The target is a DUF4157 domain-containing protein from Paracoccaceae.

Target sequence: MGRAAALLVLVILTACARPLSEGEAGFARALFGESIDTARMGVARDIGLLPPPPPPPAWELRRARVSPDACRRDRPRKGRRPPAAFVLGSRIHYLGEDYTADSLPLWPRYWRLPHALLLAHELTHVWQWQNRRITGYAPWKAALESWRKVDPYHYEIAPGRPFLSYGFEQQAAMVQDYVCLRLLRPADPKLDELRAVLAPALPLQRFEALFPRGR

Starting minibinder sequence: MTEEELREIAEEFERELRRRGLPNARVKDYEEVTTEDGVRLVALYVYNGDDDDDDDDPEVYFARLDSPPRR

Predicted structure:
């Protein structure tokens, strides 16, 4: 195995992922501050062994309405569904049509809700990896957690229980729900409950300055 | 908001999308939406295709109407 073969493998791996867009990086820094290194991150489609795909076709979408149940997790999950994305190290892999060339163009002024929520979820896994000395994260621990639980995303906030004591998928679901509630349901008392859990671990002030609760 | 104000937001958004490398993006529709908690949004329905026969569902963007002034 010569140096030319090693260089070819390295080039192929870097050609299969793109950096975060300006909007995606801004979103990440608004939620995680300096605790996430966005310059090391990449985004890939599927397993990331193929060239970046062509621009995706437009999705079919029902006319947007903001449901009264938006941001709620009050129903137990039934059966298994394939994930929309997964994280390997500092790379986010979007499966199928969830991949886009830029998930948050024109952030923070304009945003797409499903993409913002999914990115918040996956960014939490990148954050867990990059800070694994503190979080204890490993991909195999997260995979085992998800495999063993009927609904690994379900959480119940307990007073005084620290953020890092929740499961890895619970932590990601909490951040995702925080974003959803902050954007759409700022009067929901769950937002304050989530903030109390998240704020000791995450520097939320920048995100909150972008989306103030008043008015 | 007035229809004129909403149209101005939609036209500005469309220009920004096209400037950002989506030259075929079109805002085909827009509406004011208010959440249960009173958050006022504009929903912007964007098609990004070259073809009038491409009637796939639009991508939906939101902007809060009470957001801080843009720079």
């Amino acid at each position: 195995m010569g140096r030319a073969a090693a260089l070819l493998v390295l080039v192929i791996l870097t050609a299969c992922a793109r950096p975060l867009s300006e909007g995606e990086a801004g979103f990440a820094r608004a939620l995680f501050g300096e605790s996430i290194d966005t310059a090391r991150m990449g985004v890939a489609r599927d397993i990331g062994l193929l060239p970046p795909p062509p621009p995706p076709p437009a999705w079919e979408l029902r006319r947007a309405r903001v449901s009264p149940d938006a941001c709620r997790r009050d129903r137990p999950r039934k059966g298994r569904r394939p994930p929309a994305a997964f994280v390997l190290g500092s790379r986010i892999h979007y499966l199928g049509e969830d991949y886009t060339a830029d998930s948050l163009p024109l952030w923070p002024r304009y945003w797409r809700l499903p993409h913002a929520l999914l990115l918040a979820h996956e960014l939490t896994h990148v954050w867990q990896w990059q800070n694994r000395r503190i979080t204890g994260y490993a991909p195999w621990k997260a995979a085992l957690e998800s495999w063993r639980k009927v609904d690994p995303y379900h959480y119940e906030i307990a007073p005084g229980r620290p953020f890092l004591s929740y499961g890895f998928e619970q932590q990601a679901a909490m951040v995702q729900d925080y974003v959803c509630l902050r954007l759409l349901r700022p009067a929901d008392p769950k937002l304050d409950e989530l903030r109390a859990v998240l704020a000791p671990a995450l520097p939320l002030q920048r995100f909150e300055a972008l989306f103030p609760r008043g008015r | 908001m007035t229809e004129e104000e909403l149209r101005e937001i939609a036209e500005e958004f469309e220009r920004e999308l096209r400037r950002r490398g989506l030259p075929n993006a079109r805002v085909k529709d827009y509406e004011e939406v208010t959440t249960e908690d009173g958050v006022r949004l504009v929903a912007l329905y964007v098609y990004n295709g070259d073809d009038d026969d491409d009637d796939d569902d639009p991508e939906v963007y939101f902007a809060r109407l009470d957001s801080p002034p843009r720079r």

All structures and effects described here are predictions from a structural model, and none has been verified by measurement.

What happens when the starting binder receives L22->D + F62->L?

Prediction: The pair is predicted to strengthen binding. On the binder's third strand, L62 keeps the backbone hydrogen bond and packing that F62 had with target W111, but gives up target L113. Loop position 22 has no steady contact before or after. The contacts do not explain the gain, and neither change can be credited alone. This mutant becomes the template, the design on which further changes are made.

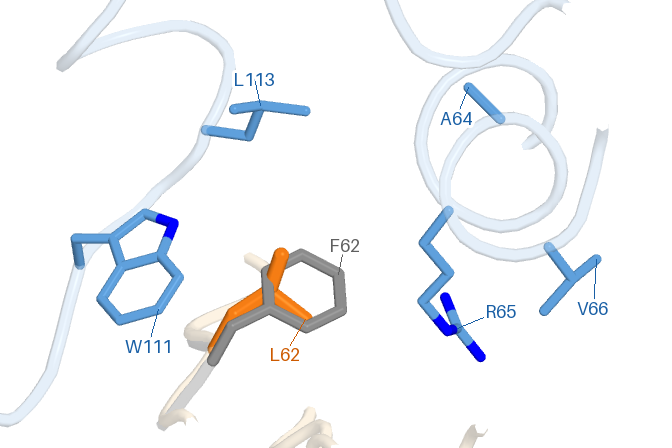
F62->L near target W111 and L113, with the old side chain in gray, the new one in orange and target residues in blue. Each close-up shows one of several predicted models, with close polar atoms joined by dashes; the text goes by what most predictions agree on, which may be fewer bonds.

How does the template respond to N48->D + P68->L, both in loops?

Prediction: Predicted affinity rises. P68 only grazed target L210, whereas L68 lies against target R109 and Y110. Leucine suits an aromatic ring and the hydrocarbon stem of arginine, which may help, although binder E12 loses a salt bridge to R109. Position 48 stays clear of the target. Both changes join the template.

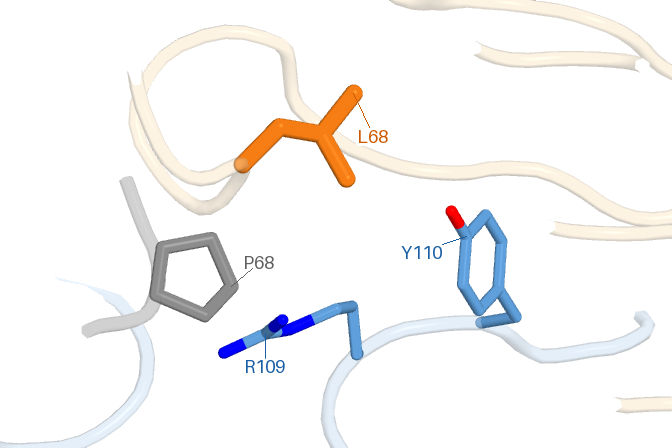
P68->L beside target R109 and Y110, with the old binder laid onto the new pose.

What is the effect of T35->I + L62->T?

Prediction: The predicted effect is neutral. In the first strand, T35 packed against target L184 and hydrogen-bonded to its backbone. Isoleucine has no hydroxyl and contacts target V66, S67 and R185 instead, while binder D37 loses its salt bridge to R185. T62 preserves both the backbone bond and the packing with target W111. Gains and losses may cancel, and the template stays.

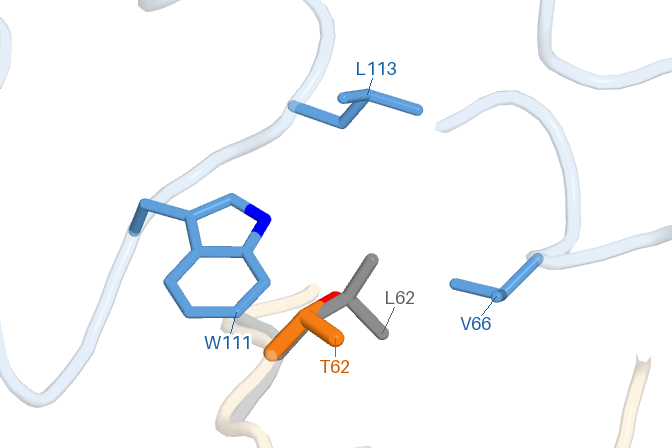
L62->T near target V66, W111 and L113.

What does D57->W + R64->L do?

Prediction: Predicted affinity holds about level. The binder's loop residue 57 moves from target R62 to A58. In the third strand, L64 still rests on target F211 but cannot make arginine's hydrogen bonds to the backbone of target R182 and P212. Those bonds seem dispensable in this combination. Neither change is kept.

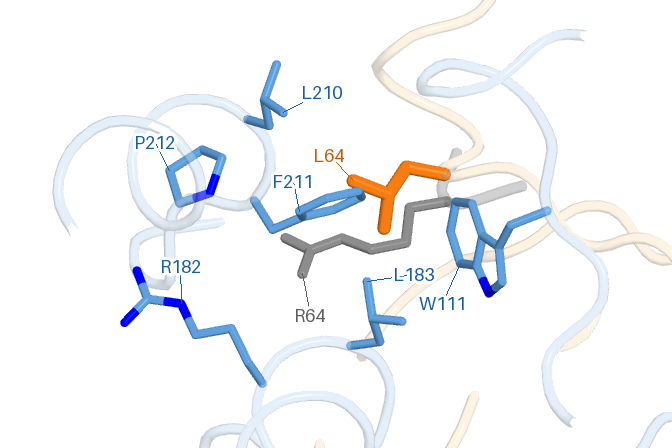
R64->L near target R182, F211 and P212.

How does a mutant with D22->W + Y61->I fare?

Prediction: It is predicted to weaken binding greatly. Y61, in the third strand, spanned target P105, W111 and R112, while I61 reaches Y110 and R112. A broad ring probably covers this surface better than a short, branched side chain. However, W22 also makes new contacts, with target D102 and P105, and may share the blame. The template is retained.

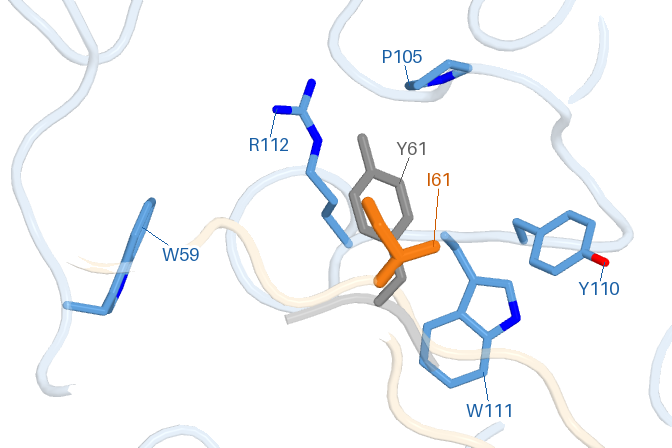
Y61->I among target P105, Y110, W111 and R112.

What follows from F13->Y + L62->S?

Prediction: The pair is predicted to be very harmful. The contacts at these positions give little explanation: Y13, in the binder's helix, still lies against target L106 and Y110, and S62 retains its backbone bond and packing with target W111. The added hydroxyl at 13 may be poorly accommodated, or serine may offer too little nonpolar surface where phenylalanine, leucine and even threonine serve. The mutant is set aside.

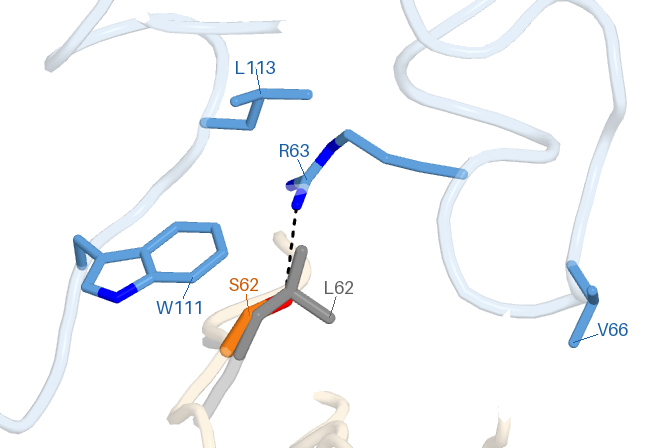
L62->S near target V66, W111 and L113.

Does D57->Y + L68->V alter the outcome?

Prediction: Binding is predicted to stay much the same. Y57 leaves target R62 and only brushes L61. The shorter V68 loses leucine's contacts with target R109 and Y110, while binder E31 gains a salt bridge to target R65. Packing at 68 therefore looks optional, or at least replaceable. The template stands.

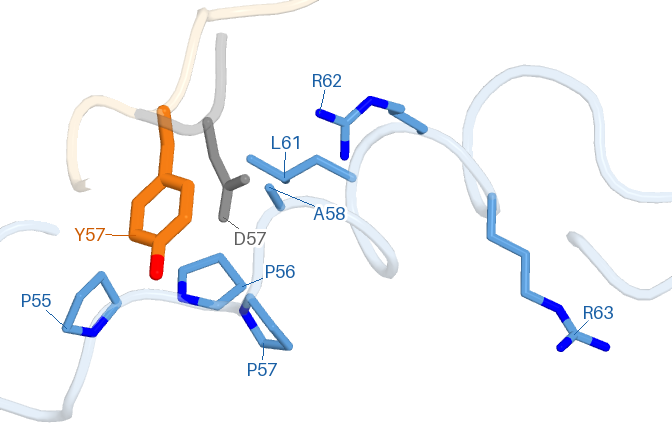
D57->Y near target A58, L61, R62 and R63.

What about Y47->W + V60->G, in the second and third strands?

Prediction: These changes are predicted to be harmless. Position 47 has no steady target contact with either ring, and position 60 merely skims target W111 and R112 with or without a side chain. The binder shifts on the target, with its Y61 gaining target Y110 and its T35 losing packing on target L184. With no net advantage, the changes are dropped.

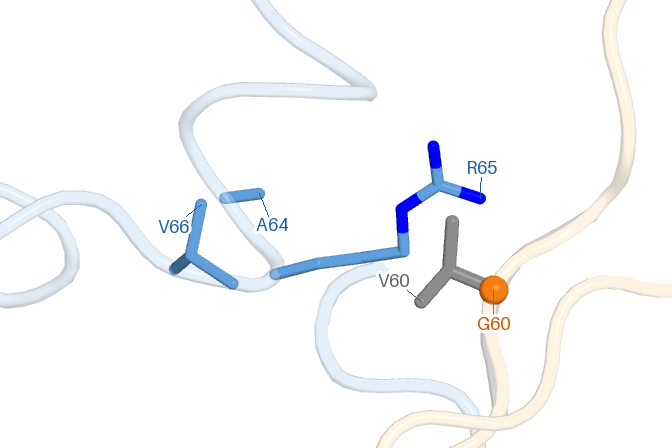
V60->G near target A64, R65 and V66.

Where does L17->F + L41->I lead?

Prediction: The predicted effect is negligible. In the helix, F17 keeps leucine's contact with target L106 and adds P105. In the second strand, L41 packed against target W111 and L184, whereas I41 is only faintly in touch with L184. Both positions remain hydrophobic, and a gain at one may offset a loss at the other. The template is unchanged.

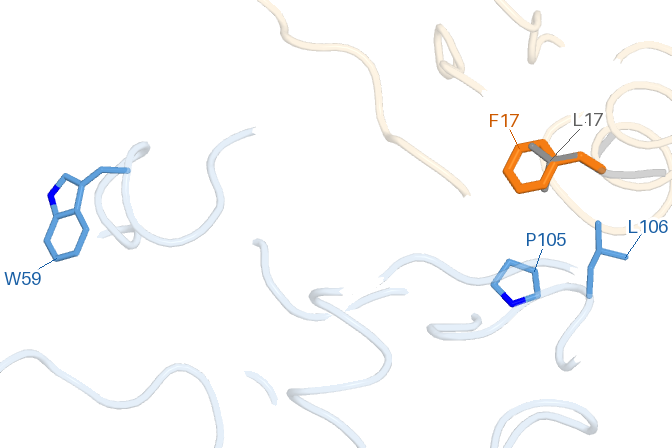
L17->F near target W59, P105 and L106.

How does the binder respond to L17->P + D48->L?

Prediction: Predicted affinity falls. P17 loses the contact with target L106 that both leucine and phenylalanine provide. Proline also lacks the backbone NH needed for helical hydrogen bonding, so it may distort the helix. Position 48 remains away from the target, making proline the likelier cause, though the two changes are not tested apart. Neither is carried forward.

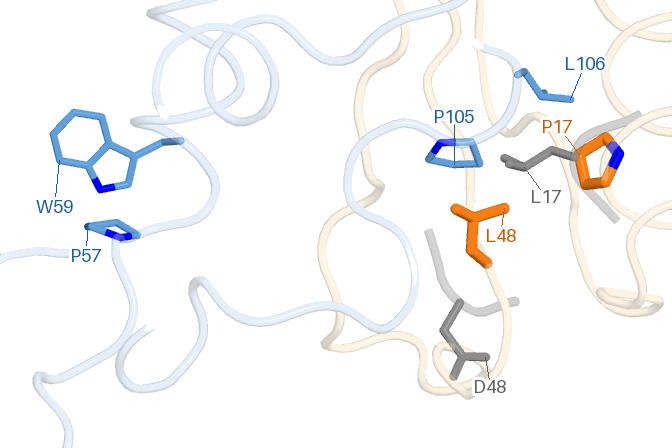
L17->P + D48->L, shown with target W59, P105 and L106.

What comes of Y47->R + L68->M?

Prediction: The pair is predicted to leave binding about as it was. R47 finds no steady partner on the target, just like tyrosine and tryptophan. M68 keeps target Y110 but lets go of R109, again suggesting that this loop position is permissive. The template remains in place.

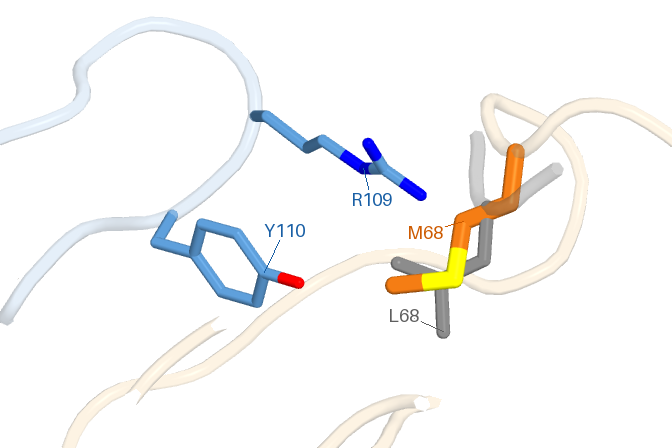
L68->M beside target R109 and Y110.

What happens with D51->N + E59->N, each of which removes a negative charge?

Prediction: Predicted affinity barely moves. Loop residue 51 is out of contact either way. In the third strand, N59 still lies against target R112 but cannot form glutamate's salt bridge. Exposed ion pairs compete with water and often contribute little, which may be the case here. The changes are not adopted.

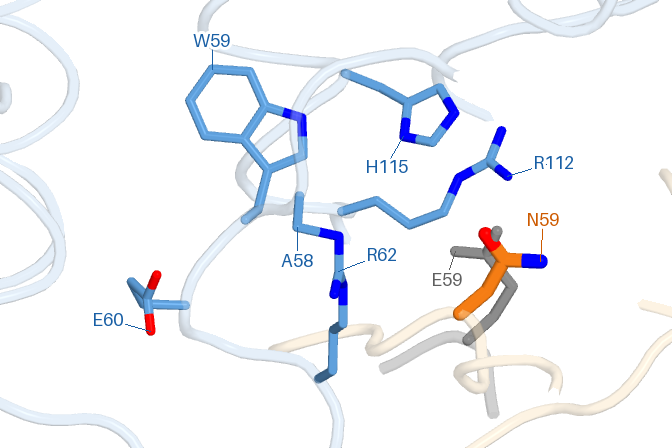
E59->N near target W59, R62 and R112.

What is the result of D22->R + L41->Q?

Prediction: This mutant is predicted to impair binding severely. Leucine's packing against target W111 and L184 gives way to glancing contacts between Q41 and target W111, L183 and L184. Isoleucine also loses packing here yet is tolerated, so the polar amide may be the problem on this nonpolar surface. R22 makes no steady contact, but both mutants that replace D22 fare poorly, so an indirect effect is possible. The template is kept.

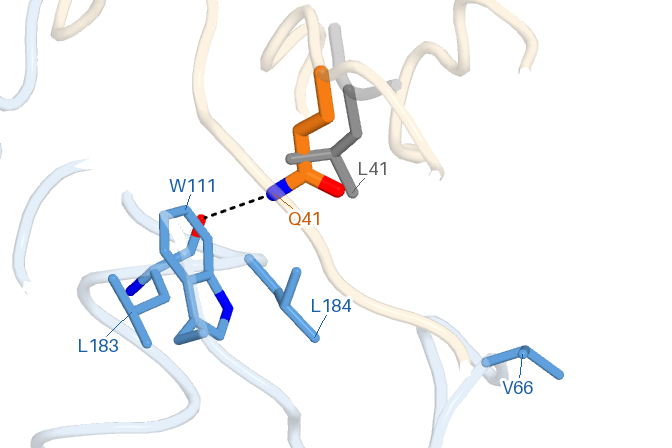
L41->Q among target V66, W111, L183 and L184.

How do the neighbouring changes V60->I + Y61->P play out?

Prediction: The predicted effect is strongly negative. The model cannot place this binder reliably, so no new contacts can be described. In the template, V60 scarcely meets the target, while Y61 covers target P105, W111 and R112. Proline removes that ring and may disrupt the strand right beside the backbone bond from binder L62 to target W111. That is the more plausible cause, although I60 cannot be excluded. The mutant is discarded.

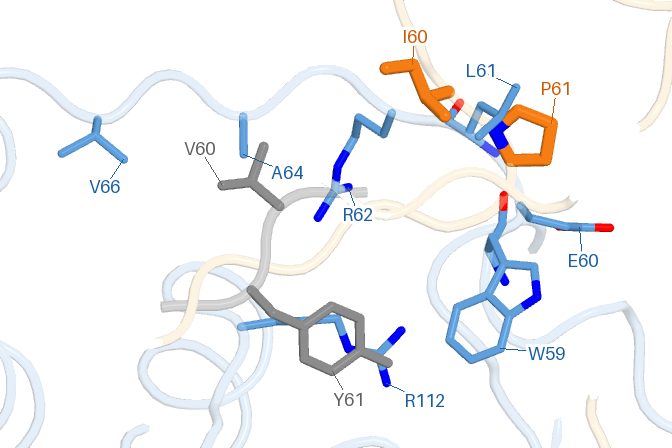
Y61->P + V60->I near target R62, A64 and R112, with the mutant laid onto the template's pose.

What does the template make of Y30->F + D57->E?

Prediction: Both changes together are predicted to be harmless. Position 30, in the first strand, has no steady target contact with or without its hydroxyl. E57 keeps the negative charge but loses aspartate's contact with target R62. Since tryptophan and tyrosine are also tolerated, position 57 seems to demand little. The template carries on unaltered.

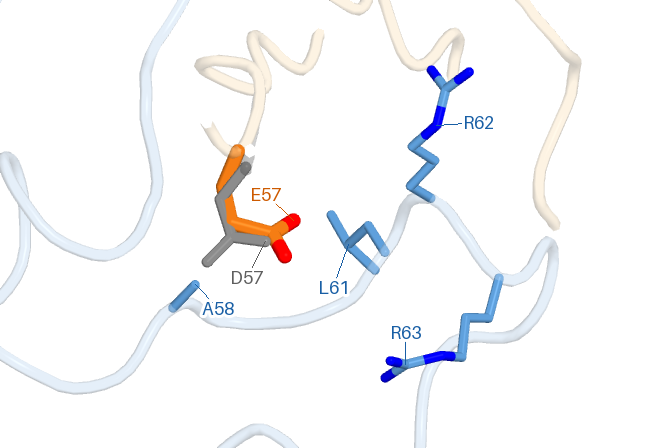
D57->E near target L61, R62 and R63.

What is the effect of D56->N + A63->G?

Prediction: The pair is predicted to improve binding. In the third strand, A63 packed against target Y110, whereas G63 only lightly touches target R109, Y110 and W111. Loop residue 56 has no steady contact in either form. The contacts do not account for the gain. Losing a methyl group might let the strand settle, or removing a charge might ease repulsion within the binder's aspartate-rich loop. Both changes enter the template.

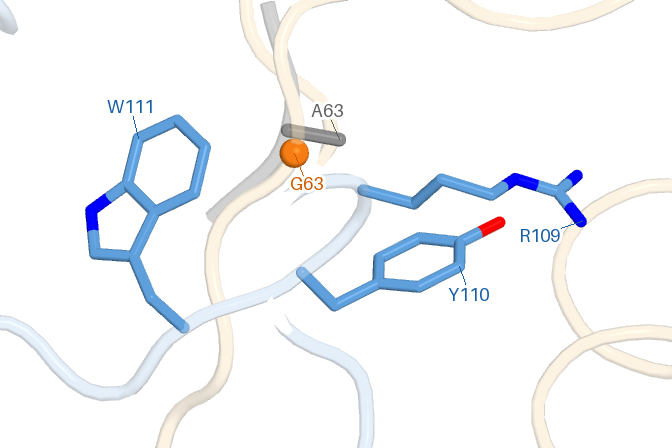
A63->G beside target R109, Y110 and W111.

What happens with the loop changes E36->P + S67->V?

Prediction: Predicted affinity is essentially unchanged. P36 replaces glutamate's salt bridge to target R185 with packing against the same residue. V67 just reaches target L210, F211 and P212, where serine had no steady contact. Proline appears tolerable in this loop, but the pair offers no advantage and is not kept.

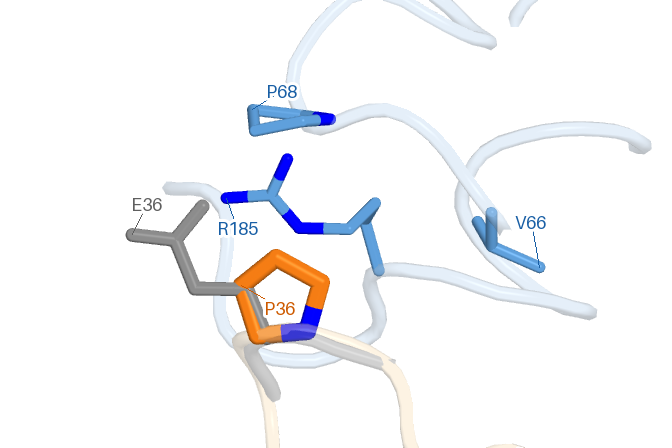
E36->P near target V66, P68 and R185.

The best design overall carries L22->D + N48->D + D56->N + F62->L + A63->G + P68->L. It has a confidently modelled interface and is predicted to bind far more strongly than the starting binder.

Final sequence: MTEEELREIAEEFERELRRRGDPNARVKDYEEVTTEDGVRLVALYVYDGDDDDDDNDPEVYLGRLDSLPRR

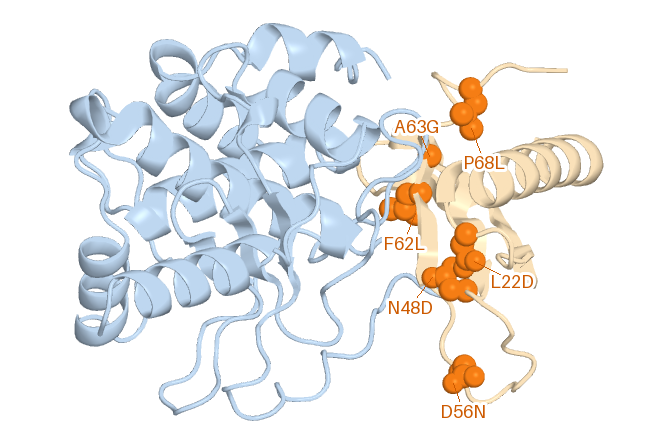
The final complex, with the target in pale blue, the binder in pale orange and side chains that differ from the start as orange spheres.

For this target, the predictions favor a binder strand that hydrogen-bonds to the backbone of target W111 and surrounds it with nonpolar surface. On the binder, that means tyrosine at 61 covering target P105, W111 and R112, leucine at 62, and leucine or isoleucine at 41. Glycine at 63 belongs to the best design, though its own contribution is unresolved. The binder's helix should present hydrophobic side chains to target P105, L106 and Y110, with phenylalanine at 13 and leucine or phenylalanine at 17.

Around this core, binder T35 and D37 engage the target from L184 to D188, and acidic binder residues such as E36, D57 and E59 meet target arginines, although each of those acids appears replaceable. Binder positions 47, 57 and 68 accept varied side chains. With the caution that every change is tested in a pair, the predictions argue against proline at 17 or 61, isoleucine at 61, glutamine at 41, tyrosine at 13 combined with serine at 62, and tryptophan or arginine in place of D22.